# Editing a minibinder against a NIPSNAP domain protein

The starting design is a 65-residue minibinder that rests a helix, a strand and several loops against a NIPSNAP domain-containing protein from Phenylobacterium. All structures and outcomes here are a model's predictions, plausible but untested by experiment.

Target sequence: MYDYFELTTGREAGAVQSVARGLAVAPVAPAAVFAPLLGYPSNTVLALFPALEAEAALAVTRAPGVTSALRTRLSPTARPAPGAAPAPGGIYVHNWFNIDAGAVEEFVALSVEAWPDFEARFDARIFGLFLAEESEPDRSQGARRLLLMTRYGDLGVWQASRDPTTDAMKIFARRRELTRVSLARSCVLLP

Starting design: SSEFAFDKDGNPITLEELKELYPDAEIKESSFDSELAELVKPLRDILKPYKLKDKDGNVYNILVK

This is the structural model for those sequences.
């Protein structure tokens, strides 16, 4: 279990780095901290923690320089394995999927089927596929959300990976039929 | 959809689609800051850089078709 935080910072120069530095020395260490690149507001810090108790989670949302926060509880699916750490360098893509609630098992199975070919062809590595805790809007709409985190060597690799003729992308096309909406955002993993 | 740049099929979204997603936003074509411009350089042949400012003043860096 993990907690994924989307933390809003001030708009001044260095605000993102200041918040990220504060999280790196927090009493409970984050599993990963990311700076935004494309798609997130530029004054955002993304942080992945092992599941926190309520007081520790509140402390993250009240960390110096944080002006607002969104917390999402995540359950890992096929990845990451317990104790796995994200590889440094490259670009991380955080891809959010909204799918029919009944499609979770098939979505995960298709993802796992595609990953060996995808990772063999490209300088890319799936860090994790996470199932988000069901929210009230999810329940009312018969939907669930998944977060896919993938490391790419750079954005050129990401672009090359969109080649529809690969076996992986054909399997991802089947996964896409299960998907109502997806949203991909790019980030940089911080040391 | 996208890094605000791609739909669920992996196709770049258009400026019209971006405007539909954010009808109240200010959207301007932009060269980006030099660091981001260098990082997105491999994509510039097929995608155009925009800055989007929502009604709350949040600024997003986005590539569209």
């Amino acid at each position: 279990m993990y907690d994924y935080f989307e933390l809003t910072t001030g708009r001044e120069a260095g605000a993102v780095q200041s918040v990220a530095r504060g999280l790196a020395v927090a009493p409970v260490a984050p599993a990963a901290v990311f700076a935004p690149l494309l798609g997130y507001p530029s004054n955002t810090v993304l942080a992945l923690f092992p599941a926190l108790e309520a007081e520790a989670a509140l402390a993250v949302t009240r960390a110096p320089g944080v002006t607002s926060a969104l917390r999402t509880r995540l359950s890992p699916t096929a990845r990451p394995a317990p104790g796995a750490a994200p590889a440094p360098g490259g670009i991380y893509v955080h891809n959010w999927f909204n799918i029919d609630a009944g499609a979770v098992e098939e979505f995960v199975a298709l993802s796992v089927e595609a990953w060996p070919d995808f990772e063999a062809r490209f300088d890319a590595r799936i860090f994790g596929l996470f199932l988000a805790e069901e929210s009230e809007p999810d329940r009312s709409q018969g939907a669930r959300r998944l977060l896919l985190m993938t490391r790419y060597g750079d954005l050129g690799v990401w672009q090359a990976s969109r080649d529809p003729t690969t076996d992986a992308m054909k399997i991802f096309a089947r996964r896409r039929e299960l998907t109502r909406v997806s949203l991909a955002r790019s980030c940089v993993l911080l040391p | 959809s996208s890094e605000f740049a791609f739909d669920k099929d992996g196709n770049p979204i258009t400026l019209e689609e971006l405007k539909e997603l954010y009808p109240d936003a200010e959207i301007k074509e932009s060269s980006f800051d030099s660091e981001l411009a260098e990082l997105v350089k491999p994509l510039r042949d097929i995608l155009k850089p925009y800055k989007l400012k929502d009604k709350d003043g949040n600024v997003y860096n986005i590539l569209v078709k």

The binder's third strand follows a target loop, with Val59 and Asn61 making backbone hydrogen bonds to target Ser42 and Gly39. Its second helix sets Leu36 and Leu39 against target Leu37, while binder Phe32 and Leu63 cover target Leu38. Binder Phe6 leans on target Trp158.

1. What happens when the first candidate combines D9V and G57K? It is less likely to bind, by the model, so the starting design remains the incumbent, the best so far. Binder Asp9 loses the charge behind its salt bridge to target Arg176, and binder Gly57, whose backbone bonds to target Arg11, gains a positive side chain. Either could hurt, but the model cannot place this candidate reliably.

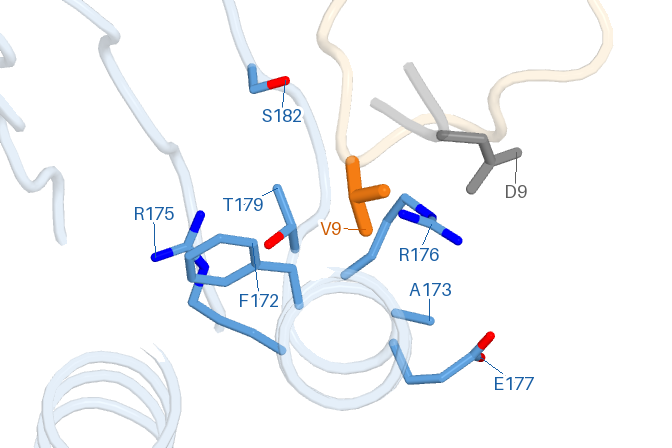
D9V on the earlier pose near target Arg176, with the old side chain gray, the new one orange and target residues blue. Here and below, any dashes link polar atoms that lie close in one sampled model; the discussion ignores those that don't recur across predictions.

2. How does L63K fare on the binder's third strand? It comes out behind in the prediction. Binder Leu63 lies against target Leu38, and with lysine there is no dependable pose. A charge is probably a poor partner for that nonpolar side chain.

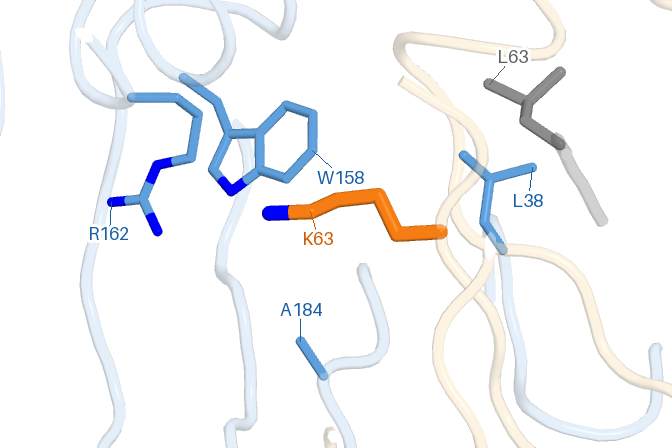
L63K on the earlier pose, with target Leu38 and Trp158.

3. Does a larger ring, F4W, make a difference? The prediction hardly moves, and the incumbent stays. Binder Phe4 rests on target Gly39, whereas tryptophan only grazes it and target Leu183. A new backbone hydrogen bond from binder Asp9 to target Arg162 may offset binder Phe32 leaving target Leu38.

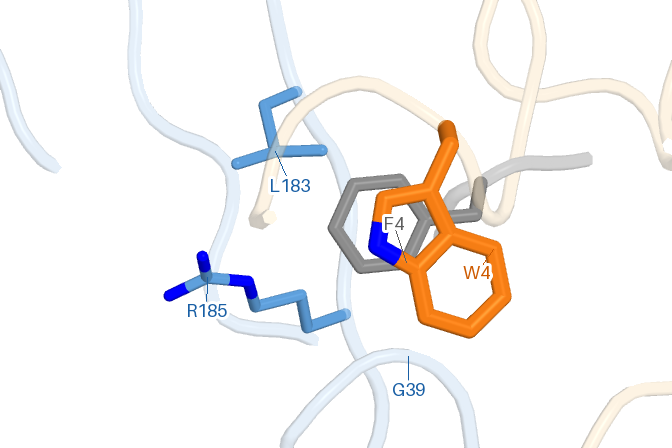
F4W beside target Gly39, Leu183 and Arg185.

4. What about F6W together with P42I? This candidate falls behind. In the incumbent, Phe6 meets target Trp158 and Pro42 meets target Gly156, but their replacements cannot be located with confidence. Crowding by the larger ring or loss of proline's rigidity could be responsible.

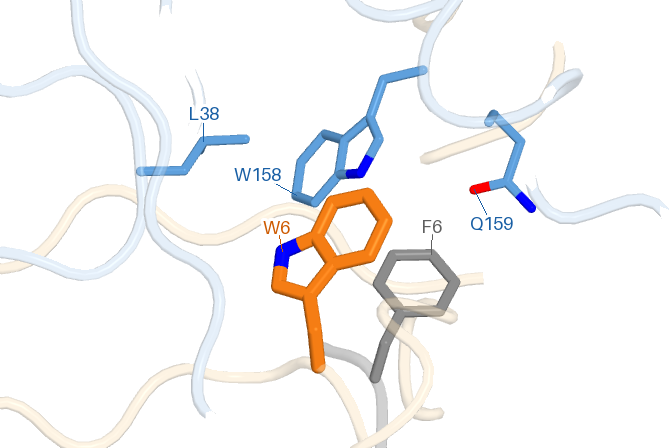
F6W with target Leu38, Trp158 and Gln159.

5. What if two rings go at once, with F4V and F32T? The result is a draw, and neither edit is kept. Binder Val4 gives up target Gly39 and just brushes target Leu183, while binder Thr32 leaves target Leu38 without finding a steady partner. Neither phenylalanine seems essential here.

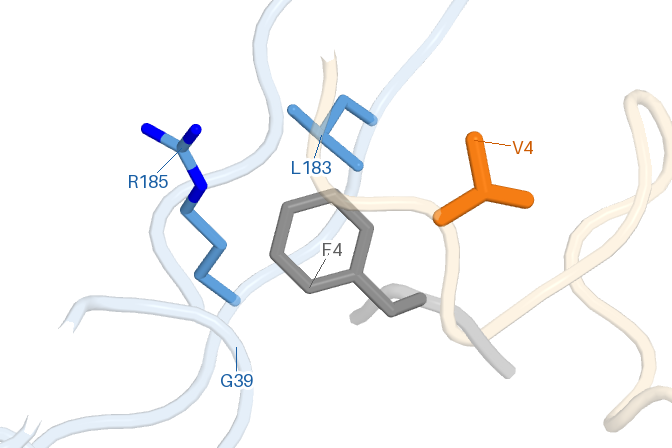
F4V near target Gly39, Leu183 and Arg185.

6. How does the binder's helix take L36M? The candidate is about as likely to bind as the incumbent, which stays. Methionine, also nonpolar, keeps leucine's contact with target Leu37. Modelled contacts appear at target Ile91 and Asp154 while hydrogen bonds to target Arg11 and Gly39 disappear, perhaps an even trade.

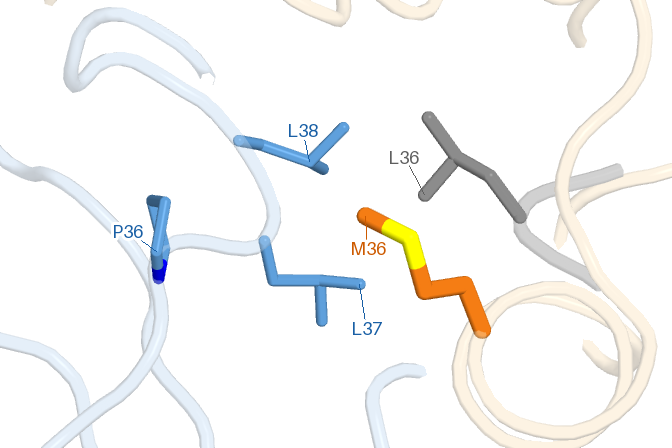
L36M beside target Pro36, Leu37 and Leu38.

7. What follows from E3I with F6V? They finish level in the prediction and are set aside. Binder position 3 only skims the target with either residue. Binder Val6 loses the ring's contact with target Trp158, though binder Leu39 reaches target Ile91, which may compensate.

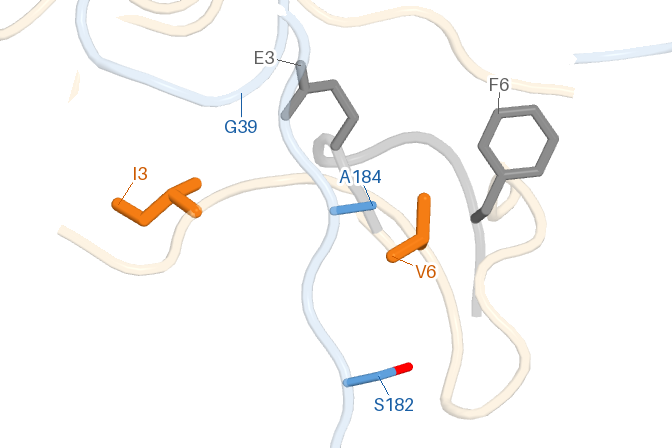
E3I and F6V near target Gly39, Ser182 and Ala184, with the old binder overlaid on the new pose.

8. Where do E3Q and Y60W leave the design? About where it was, by the model, so the incumbent holds. Binder Gln3 settles on target Leu183, and binder Trp60 adds target Gly39 to tyrosine's partners, target Tyr40 and Pro41. Touching more surface evidently need not improve a design.

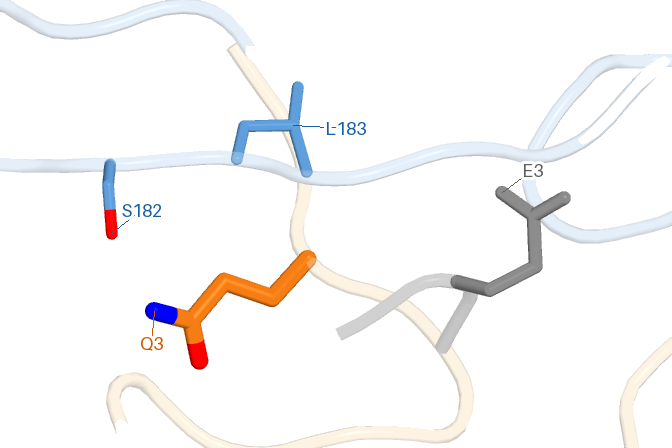
E3Q near target Ser182 and Leu183, with the old binder overlaid on the new pose.

9. What does F4W do when paired with I62V? The pair comes out ahead in the prediction and becomes the incumbent. Binder Trp4 rests on target Gly39 and hydrogen-bonds to its backbone, which a phenylalanine ring cannot do. Binder Leu39 gains target Ile91 and a backbone bond to target Leu155, although binder Asn58 and Asn61 lose hydrogen bonds. Since F4W alone is neutral, I62V appears to matter, perhaps indirectly: both isoleucine and valine merely graze target Leu38.

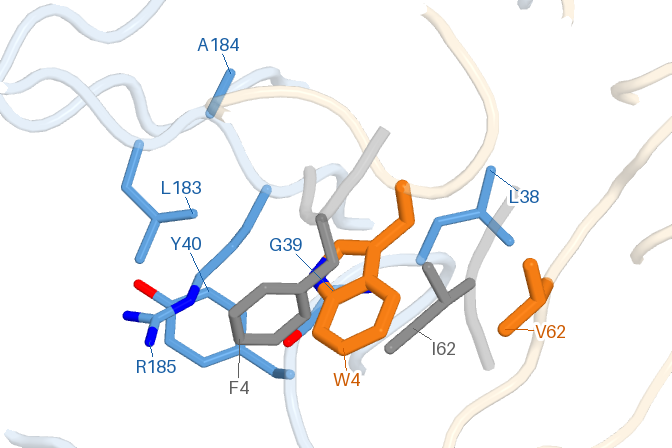
F4W and I62V with target Leu38, Gly39 and Leu183.

10. What comes of applying W4N and V59Y to this incumbent? Binding becomes less likely, by the model. Binder Tyr59 preserves valine's backbone bonds to target Ser42, but binder Asn4 trades target Gly39 for Leu183, and binder Leu39 loses its recent gains. The contacts point toward the missing tryptophan, though the edits are not separated.

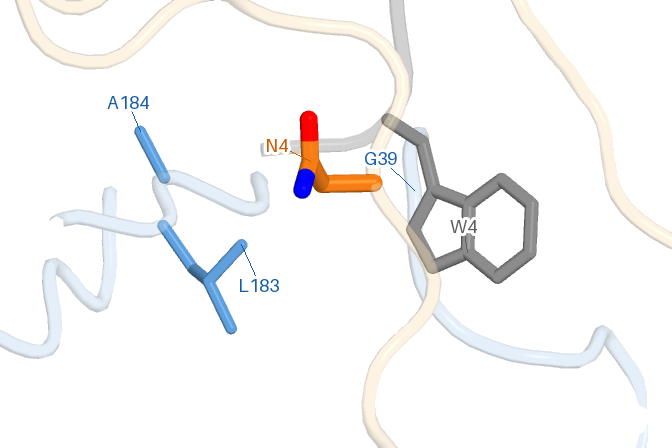
W4N near target Gly39, Leu183 and Ala184, with the old binder overlaid on the new pose.

11. And E3F with P12E? This candidate trails in the prediction. The incumbent's Glu3 lies against target Trp158 and its Pro12 against target Gln159. Replacing them may disturb the binder's loops, but the new pose is too uncertain to tell.

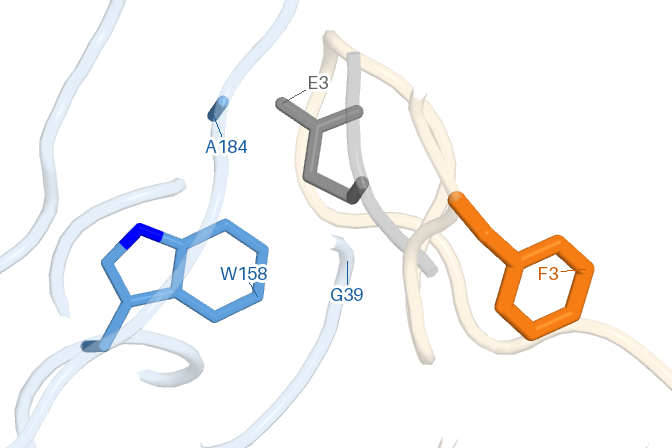
E3F on the earlier pose, with target Gly39, Trp158 and Ala184.

12. What is the effect of S2N and L43S? The candidate is far more likely to bind, by the model, and takes over as incumbent. Where binder Leu43 presses on the target helix, Ser43 hydrogen-bonds to target Gly156 and Gln159, and binder Arg44 also engages Gln159. Binder Asn2 gives up serine's backbone bond to target Ala184, and contacts around target Leu37 rearrange. A small polar residue may let the loop fit the helix more closely, but the credit belongs to the pair.

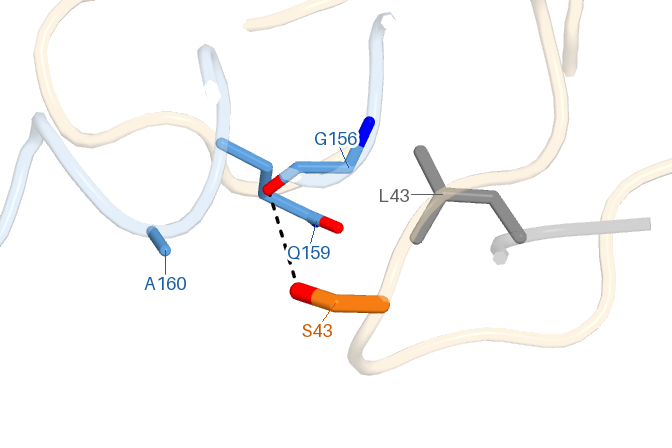
L43S near target Gly156, Gln159 and Ala160, with the old binder overlaid on the new pose.

13. How do D45H and G57Y compare? They land far behind in the prediction. Binder Asp45 hydrogen-bonds to target Gln159 and binder Gly57 to target Arg11, and no trustworthy pose survives their replacement. Histidine may not reproduce the first bond, or tyrosine may resist a backbone shape that glycine allows.

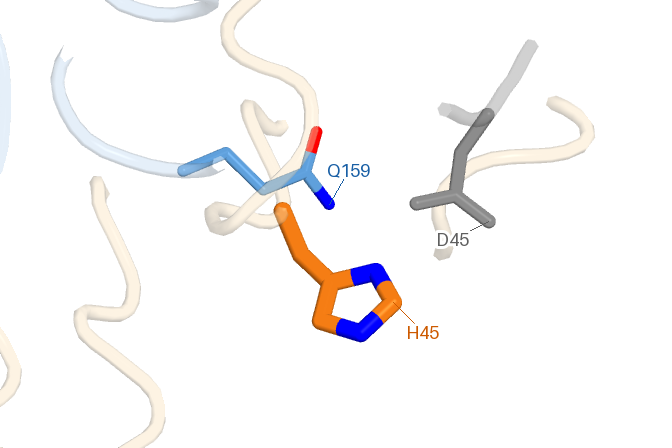
D45H on the earlier pose, with target Gln159.

14. What does D9W do alone? The model finds it more likely to bind, and the edit is carried forward. Binder Asp9 by now only brushes target Arg162, whereas tryptophan lies against target Pro164. Aromatic faces suit proline rings, so this probably adds useful contact where no salt bridge remains to be lost.

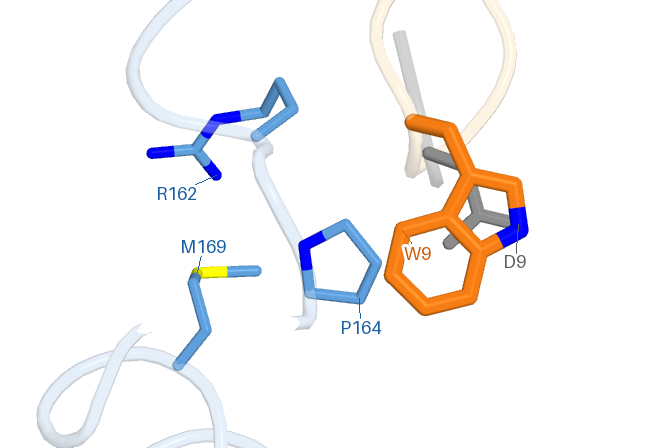
D9W with target Arg162, Pro164 and Met169.

15. What happens with P12H and L47I? The prediction puts them far behind, and the incumbent stands. Binder His12 gains a hydrogen bond to target Gln159, which proline only skims, and binder position 47 has no steady partner either way. However, the pose shifts and binder Trp4 loses the contacts it now has with target Leu38, Trp158 and Ser186, which likely outweighs the gain.

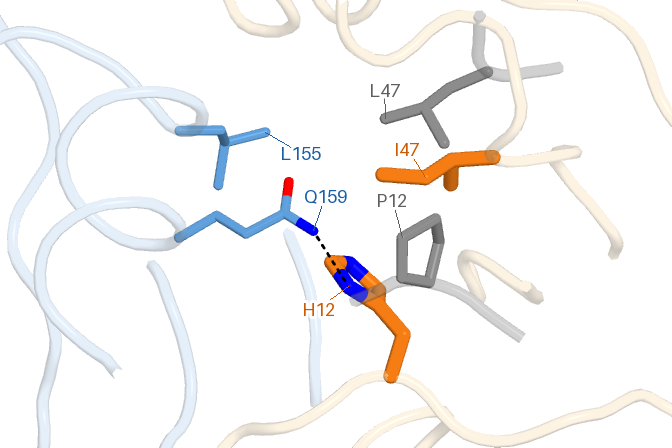
P12H and L47I with target Leu155 and Gln159.

The best design is candidate 14, which carries S2N, F4W, D9W, L43S and I62V and comes out far ahead of the start, with a confidently predicted interface.

Final design: SNEWAFDKWGNPITLEELKELYPDAEIKESSFDSELAELVKPSRDILKPYKLKDKDGNVYNVLVK

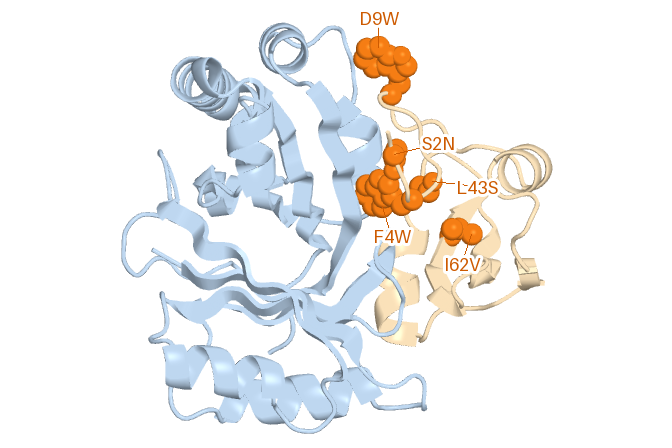
The final complex, with the target pale blue, the binder pale orange and side chains that differ from the start as orange spheres.

What, then, does this target want? The predictions favor a binder with large aromatics in its early loop: Trp4, gained alongside Val62, against target Leu38, Val93, Trp158 and Ser186, and Trp9 against target Pro164. They favor polar partners for target Gln159, supplied by binder Ser43, Arg44 and Asp45. Nonpolar binder residues at 36 and 40 cover target Leu37, binder Leu39 meets target Ile91, and binder Leu63 covers target Leu38. Along the binder's strand, Gly57 and Val59 offer backbone bonds to target Arg11 and Ser42, while an aromatic at 60 lies over target Tyr40 and Pro41.

The clearest thing to avoid, by the model, is lysine at binder position 63. Candidates replacing binder Gly57, Pro12 or Pro42 also fall behind, though always with a second edit. More broadly, the predictions disfavor gaining a local hydrogen bond at the cost of unseating binder Trp4.